# Design review: a minibinder for a YdhG-like protein

The target is a YdhG-like domain-containing protein from Micrococcales.

Target sequence: MPEQGGQLHDLLRAWARGICALEAATELLIRAGLAGPTHPWVCRAPEPAGGRGVAWIDFAAVSAYVGPMSPPERRVLLFAASLSDVDAAPAVRLGDLTRVGPRRMELLIAALRHAGGQRDAWQERARAGG

Starting minibinder: MDEKLKEILKEQLEVFRKRGMNPEMIDEMYKLIDEDKAKDLAELFVKFAKENIKNEKDRKALIIFYNAFLSYFELFGLSDELEKLLI

Backbone model:
Amino acid sequence: MPEQGGQLHDLLRAWARGICALEAATELLIRAGLAGPTHPWVCRAPEPAGGRGVAWIDFAAVSAYVGPMSPPERRVLLFAASLSDVDAAPAVRLGDLTRVGPRRMELLIAALRHAGGQRDAWQERARAGG
Amino acid sequence: MDEKLKEILKEQLEVFRKRGMNPEMIDEMYKLIDEDKAKDLAELFVKFAKENIKNEKDRKALIIFYNAFLSYFELFGLSDELEKLLI
């Protein structure tokens, strides 16, 4: 379990809570390892009285950072931004996303299901009965 | 309020404007952000949400502001009320 990412990830999920498309895009980046404190699209602000703060993903800005990324990581990031339904987020052609590898492909499919309203989509594989 | 937080709140105020929500209240919220008046902003947002929530798209737009500003709503004791309204 990535311990440093746990609190940040909780803040990101709280920020996205209640909107399936935003939840799905955020969860996708978390599970793909693209929502860490060193990623420039991951933003934080302190809060009053020394609380935990707020964190969000700047989906509108991701295009500025994709140049040095590996192609599969770039594809996941751009898919998440397009899925997020953020007004200024870049559009992506589905055909451009066909080569991400089997694990990332499973994550993209789960994200799409989540965005469509299936919040338990991330447990799709029948690895345990419950 | 942090400058990055002010920026995302203002971006969401423009979403409210595009949705045709009360422009006078939106302008007042801009002013309160600029004046760093977090408590007044939180209290105005509660009134704004109650007056402008008419459909699911309005609810979603309001949720984004609520979630971004949640720590302030919790500080001022307004989060339970907004949870019931929006979530």
């Amino acid at each position: 379990m990535p311990e440093q990412g746990g609190q940040l990830h909780d803040l990101l999920r709280a920020w996205a809570r209640g909107i399936c498309a935003l939840e799905a895009a955020t969860e996708l980046l978390i599970r793909a390892g693209l929502a860490g404190p060193t990623h420039p699209w991951v933003c934080r602000a302190p809060e009053p009285a020394g609380g935990r703060g707020v964190a969000w993903i700047d989906f509108a800005a991701v295009s500025a950072y994709v140049g040095p990324m590996s192609p599969p990581e770039r594809r996941v990031l751009l898919f998440a931004a397009s899925l997020s339904d953020v007004d200024a987020a870049p559009a992506v052609r589905l055909g451009d996303l066909t080569r991400v590898g089997p694990r990332r492909m499973e994550l993209l499919i789960a994200a799409l299901r989540h965005a469509g309203g299936q919040r338990d989509a991330w447990q799709e594989r029948a690895r345990a009965g419950g | 309020m942090d400058e990055k937080l002010k920026e995302i709140l203002k971006e969401q105020l423009e979403v409210f404007r595009k949705r045709g929500m009360n422009p006078e209240m939106i302008d007042e919220m801009y002013k309160l952000i600029d004046e760093d008046k977090a408590k007044d902003l939180a209290e105005l947002f509660v009134k704004f949400a109650k007056e402008n929530i008419k459909n699911e798209k309005d609810r979603k737009a309001l949720i984004i502001f609520y979630n971004a500003f949640l720590s302030y709503f919790e500080l001022f004791g307004l989060s339970d009320e907004l949870e019931k309204l929006l979530i």

Every structure and binding outcome described here is a computational prediction, and none has been measured.

## Helix 4 along the target's Ile19, Trp15 and Pro48

Round 1 makes K60Y, which is predicted to bind more weakly than the starting design. Lys60, in binder helix 4, rests against Ile19 in a target loop, probably through the hydrocarbon part of its side chain. A broad, rigid ring may fit there less easily, but the tyrosine variant cannot be placed reliably, so its contacts are unknown.

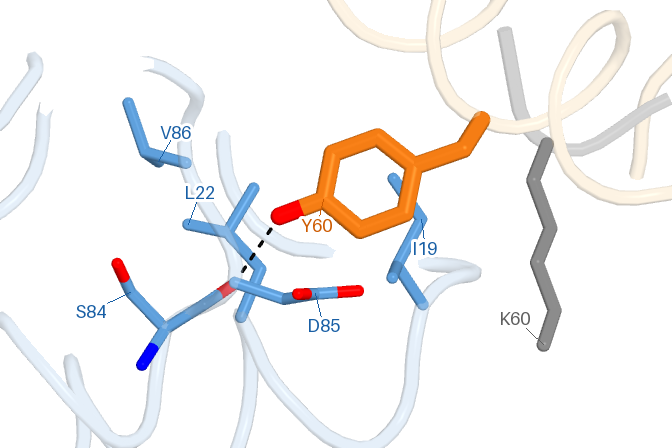
K60Y beside target Ile19, Leu22 and Asp85, with the old side chain in gray, the new one in orange and target residues in blue. These views use one predicted model apiece and draw its polar contacts as dashes; a bond that most other predictions lack is treated as absent in the text.

With N67Q in round 2, predicted affinity decreases sharply from that of the start. Binder Asn67 hydrogen-bonds to the backbone of target Trp15 and Arg17 and also lies against Trp15. Glutamine offers the same amide one carbon farther out. Its pose is uncertain, but backbone partners have little freedom to move, so the extra length plausibly spoils the bonding geometry.

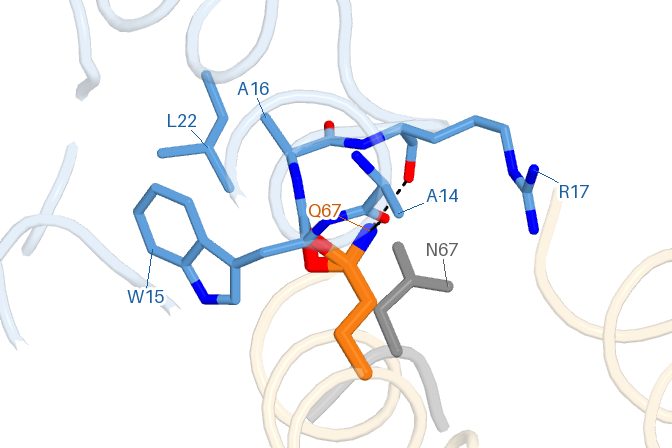
N67Q with target Trp15, Ala16 and Arg17.

Round 3, L75M, leaves computed binding about the same. Methionine takes over leucine's nonpolar contact with target Pro48. A hydrogen bond from binder Ser71 to target Glu47 disappears at no evident cost, and the starting design remains the incumbent.

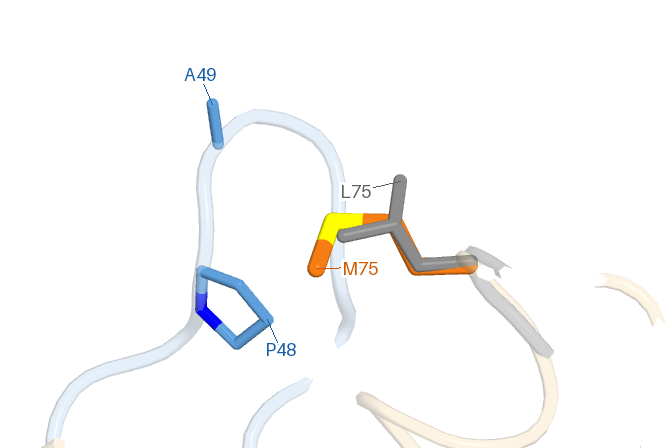
L75M next to target Pro48 and Ala49.

The predicted effect of Y72M, in round 4, is negative. Binder Tyr72 also sits against target Pro48, and aromatic rings often pair favorably with proline. Losing that pairing could explain the result, though there is no dependable model of where the methionine lies.

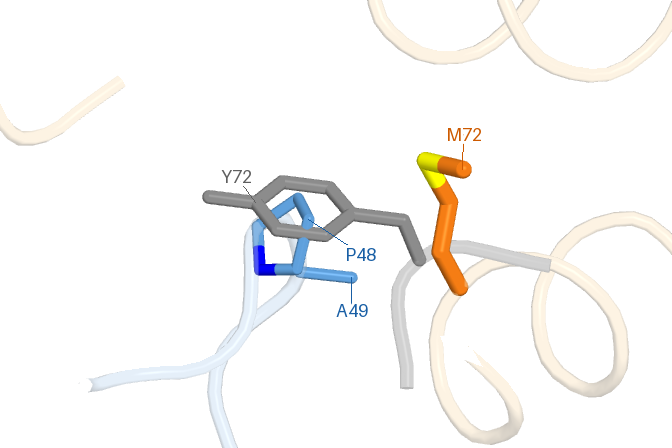
Y72M with Pro48 and Ala49 of the target.

Round 5 introduces A68T, and the variant is predicted to bind much more tightly. Ala68, in helix 4, only grazes target Trp15 and Val54. Threonine makes a hydrogen bond to Trp15, and binder Ile64 gains a contact with target Leu22. The likely benefit is that a modestly larger side chain fills spare room while giving the tryptophan a polar partner. This variant becomes the incumbent.

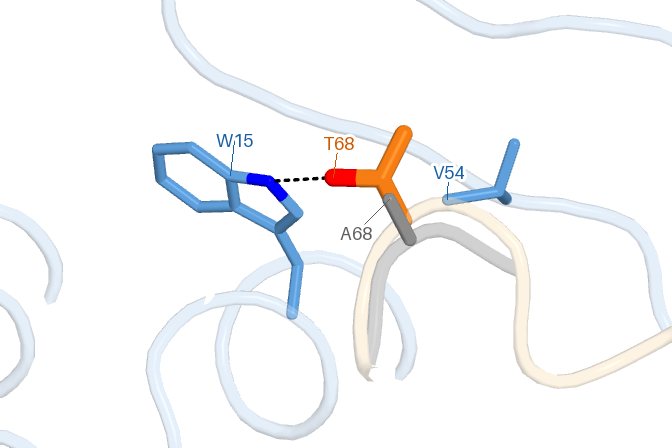
A68T beside target Trp15 and Val54.

## Helix 1 against the target's Trp56 and Asp58

In round 6, L5V makes little difference to predicted affinity and is not kept. Leu5, in binder helix 1, only brushes target Ala45, Val54 and Trp56, and valine does the same. With so loose a contact, a shorter side chain seems to have little to lose.

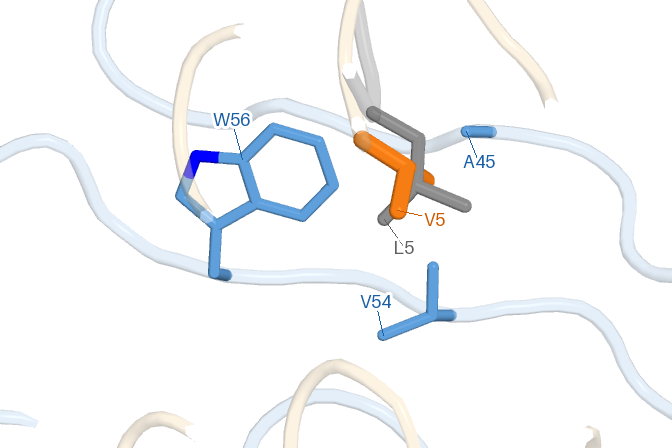
L5V near target Ala45, Val54 and Trp56.

Computed binding goes up with E11K in round 7. Binder Glu11 holds a negative charge close to target Asp58, and lysine turns that repulsion into a salt bridge. Elsewhere, binder Lys57 pairs with target Asp85, while binder Lys4 comes off target Trp56. The charge reversal is the most direct explanation for the gain, and E11K joins A68T in the incumbent.

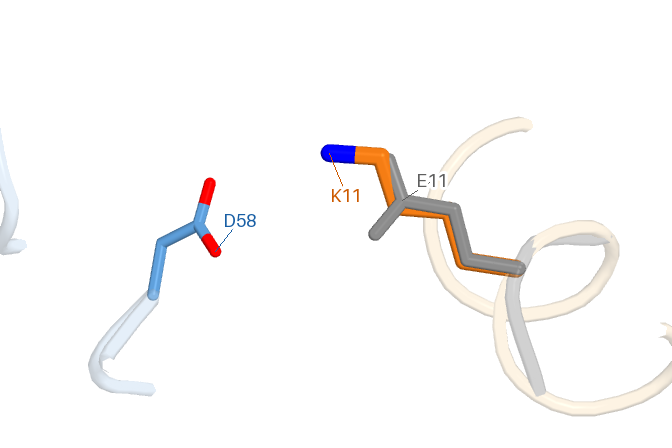
E11K with target Asp58.

Round 8 tests I8F, which is expected to be a stronger binder. Ile8 in helix 1 meets only target Trp56, whereas phenylalanine reaches Trp15, Trp56 and Asp58. Its broad ring probably covers this aromatic patch more fully. Binder Lys4 and Thr68 also settle against Trp56, while binder Lys57, Ile64 and Ser71 respectively lose the salt bridge to target Asp85, the contact with Ile19 and the hydrogen bond to Glu47. The mutation is carried forward.

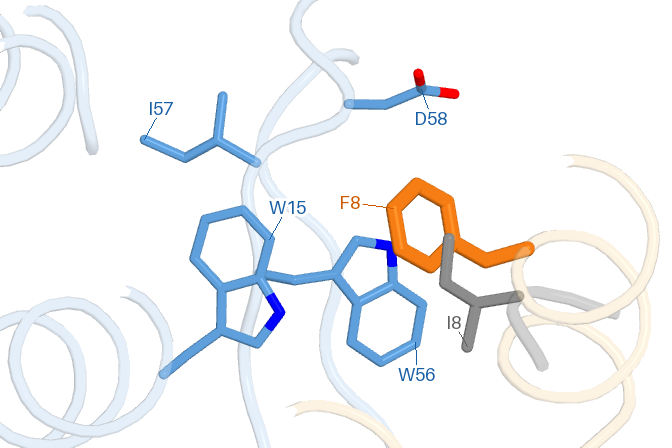
I8F among target Trp15, Trp56, Ile57 and Asp58.

## The flanks of the tryptophan patch

K60L, in round 9, is predicted to bind about as tightly as the incumbent. Leucine keeps the contact with target Ile19 and adds one with Asp85. Binder Lys57 gains a salt bridge and a backbone hydrogen bond to Asp85, and binder Arg19 pairs with target Asp87, while binder Lys4 leaves target Trp56. The added contacts bring no net advantage, so Lys60 stays.

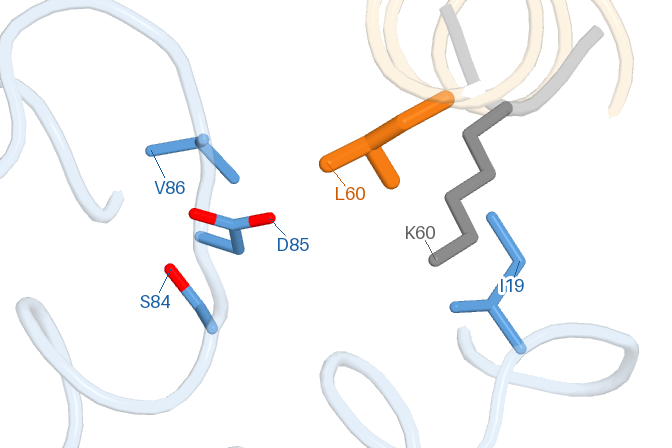
K60L with target Ile19, Ser84, Asp85 and Val86.

Round 10 tries L5I, and the predicted effect is neutral. In the current incumbent, binder Leu5 leans on target Trp56. Isoleucine extends the contact to target Ala45 and Val54, but touching more of this surface appears to add little, and leucine is retained.

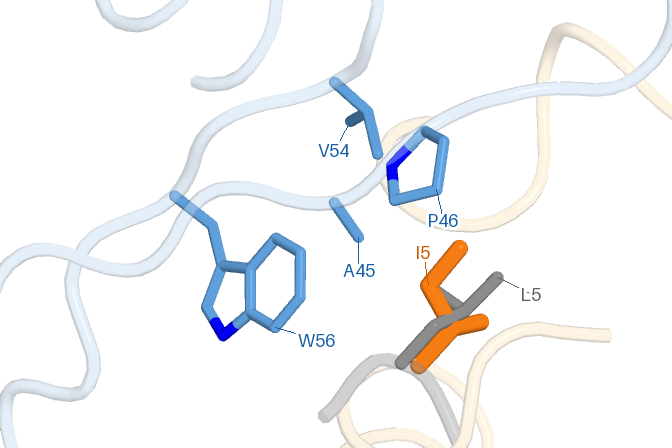
L5I alongside target Ala45, Val54 and Trp56.

Predicted affinity holds steady with V15A in round 11. Val15, in binder helix 1, lies against target Asp87, and alanine maintains that contact. A charged loop residue offers little nonpolar surface to bury, which may be why valine's extra bulk is dispensable. The incumbent is unchanged.

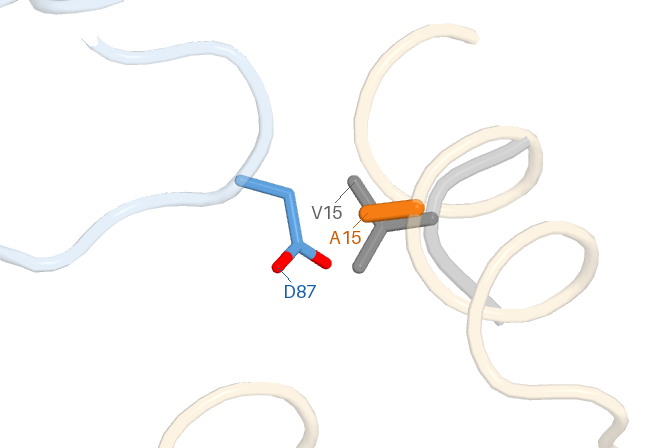
V15A next to target Asp87.

## The target's Pro48 loop and its adjoining strands

Round 12 makes Y72L, which is expected to be a much weaker binder. Leucine still touches target Pro48, but binder Ser71 and Leu75 both lose contact with that proline, and Ser71 hydrogen-bonds to target Glu47 instead. Together with Y72M, this suggests that nonpolar character alone is not enough and that the tyrosine helps seat this stretch of helix 4 against the loop.

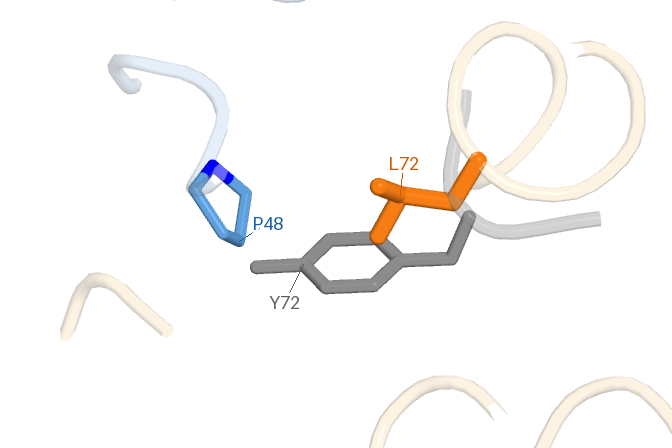
Y72L beside target Pro48.

With L75K in round 13, computed binding is essentially unchanged. Lysine rests on target Pro48 as leucine does, presumably using its methylene chain and leaving its charge in solvent. Since methionine also serves, binder position 75 looks much more permissive than position 72. Leu75 remains in place.

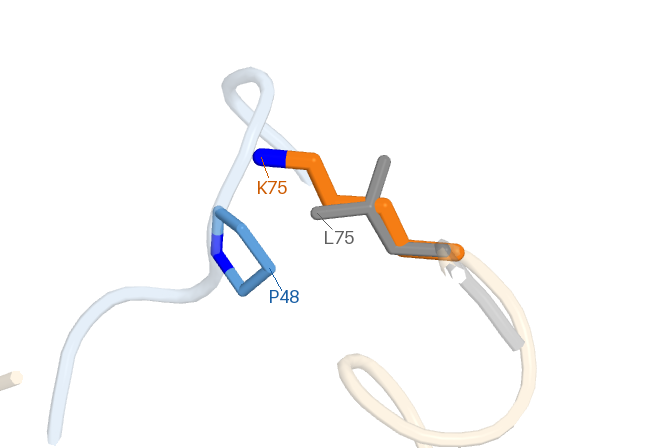
L75K with Pro48 of the target.

Round 14, K4R, has no appreciable predicted effect. Arginine preserves the contact between binder Lys4 and target Trp56 and adds a hydrogen bond to the backbone of target Arg44. Such a bond may merely replace one with water, and the mutation is not adopted.

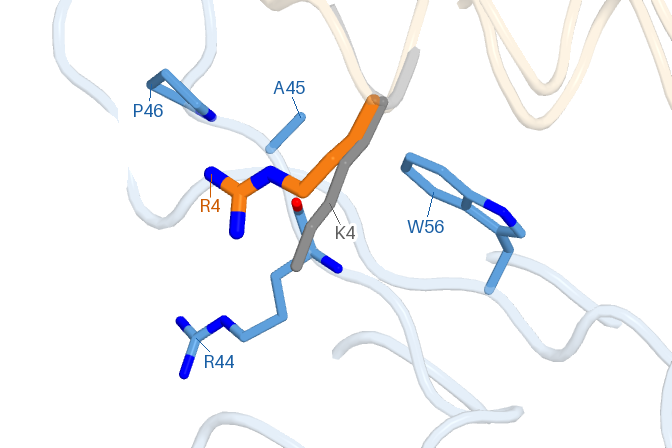
K4R near target Arg44, Ala45, Pro46 and Trp56.

In round 15, T68M sends computed binding down steeply. Methionine presses against target Trp15, Val54 and Trp56 but gives up threonine's hydrogen bond to Trp15. Binder Ile64 regains target Ile19, while binder Phe8 and Ser71 lose their contacts with target Asp58 and Pro48, respectively. The missing hydroxyl and the added bulk may both contribute. Threonine's advantage over both alanine and methionine points to a site suited to a small polar residue.

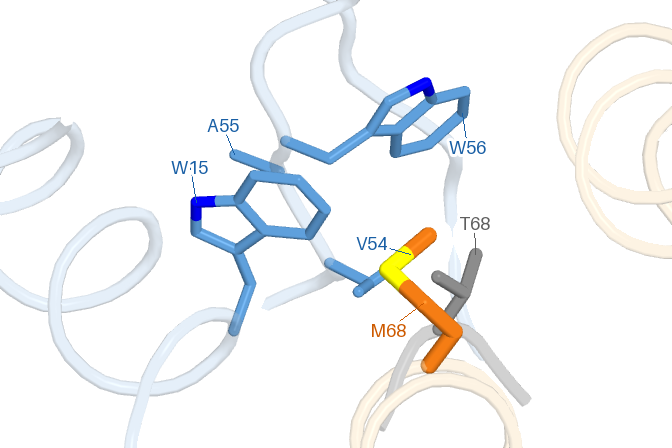
T68M among target Trp15, Val54 and Trp56.

The K4H variant of round 16 is expected to bind about as well as the incumbent. Histidine only skims target Arg44 and Trp56, where lysine lies firmly against the tryptophan. That contact therefore seems to contribute little, in keeping with the way it comes and goes in earlier rounds. Binder Lys4 is retained.

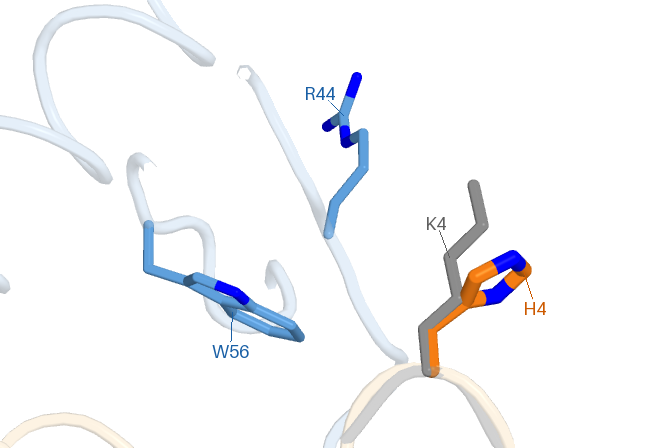
K4H with target Arg44 and Trp56.

Predicted affinity decreases with Y72D in round 17. Aspartate still meets target Pro48, but binder Ser71 again trades its contact with the proline for a hydrogen bond to target Glu47. Like methionine and leucine, aspartate lacks an aromatic face, a plausible common cause. The contacts do not clearly explain why a charged residue costs less here than leucine, although binder Leu75 stays on Pro48 this time.

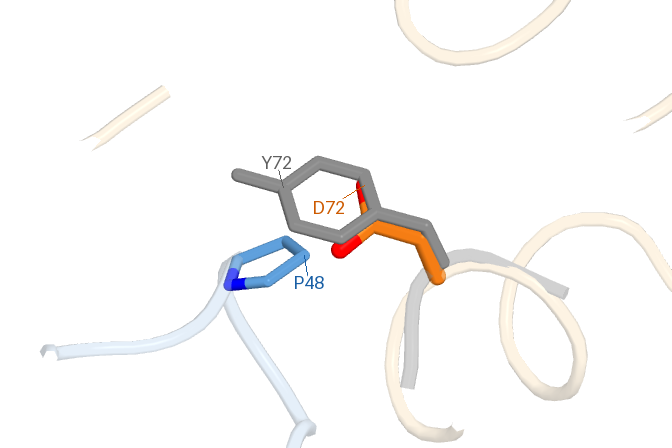
Y72D next to target Pro48.

Round 18 brings D2P, and predicted affinity stays level. Asp2, in the loop before binder helix 1, lies against target Ala45 and Pro46, and proline does likewise. Neither partner is charged, so the carboxylate is probably incidental to the contact. The incumbent stands.

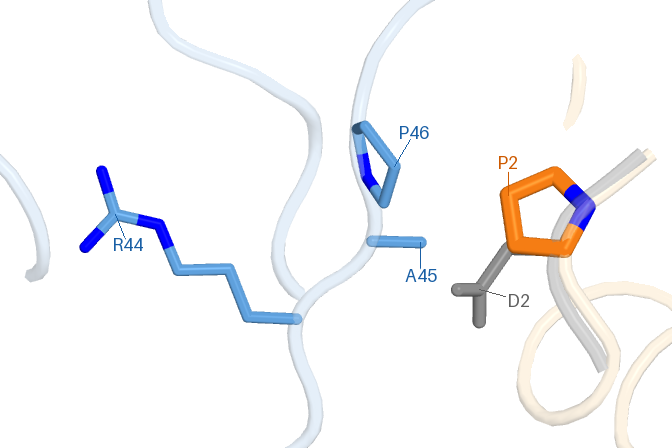
D2P beside target Arg44, Ala45 and Pro46.

For L5M, in round 19, computed binding hardly moves. Methionine exchanges leucine's contact with target Trp56 for one with Ala45 and is not carried forward. As with valine and isoleucine, the precise shape of the nonpolar side chain at binder position 5 appears unimportant.

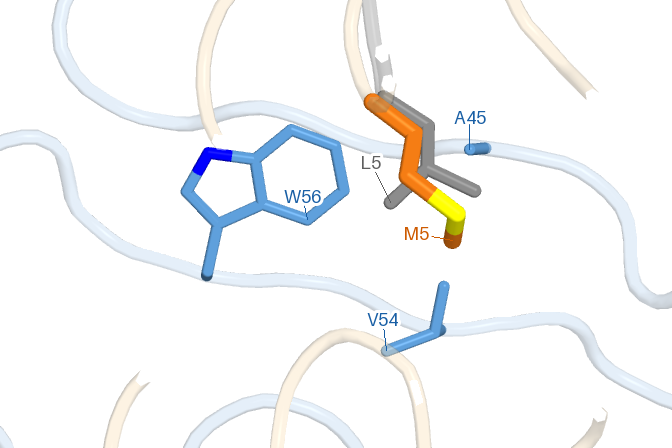
L5M with target Ala45, Val54 and Trp56.

## The whole interface

The top-ranked variant is A68T+E11K+I8F. It is predicted to bind much more tightly than the starting design, and its interface is modelled with confidence.

Final sequence: MDEKLKEFLKKQLEVFRKRGMNPEMIDEMYKLIDEDKAKDLAELFVKFAKENIKNEKDRKALIIFYNTFLSYFELFGLSDELEKLLI

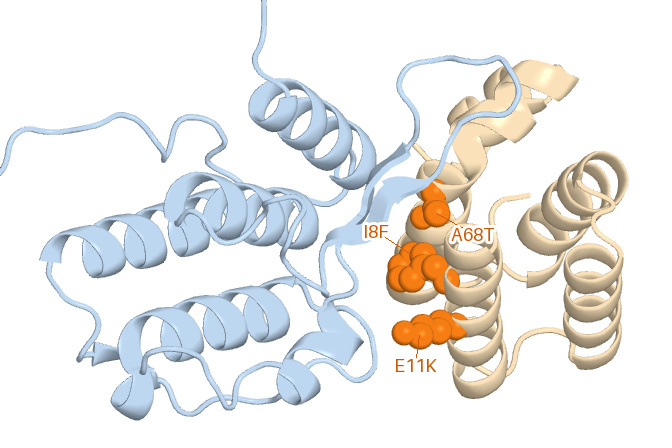
The final complex, with the target in pale blue, the binder in pale orange and the side chains of A68T+E11K+I8F as orange spheres.

The predictions favor a binder that fits closely around target Trp15 and Trp56. On helix 4, that means asparagine at position 67 to hydrogen-bond to the backbone of target Trp15 and Arg17, and a small, hydroxyl-bearing threonine at 68 to bond to Trp15. On helix 1, it means an aromatic ring at 8 spanning both tryptophans and a positive charge at 11 facing target Asp58. Binder Tyr72, set against target Pro48, is preferred to every replacement tried.

Binder positions 2, 4, 5, 15 and 75 tolerate the tested mutations without predicted gain, and position 60 accepts lysine or leucine. Extra contacts at these sites are not in themselves a sign of a better design. The predictions weigh against a longer amide at 67, alanine or methionine at 68, a negative charge at 11, tyrosine at 60 and loss of the aromatic ring at 8 or 72.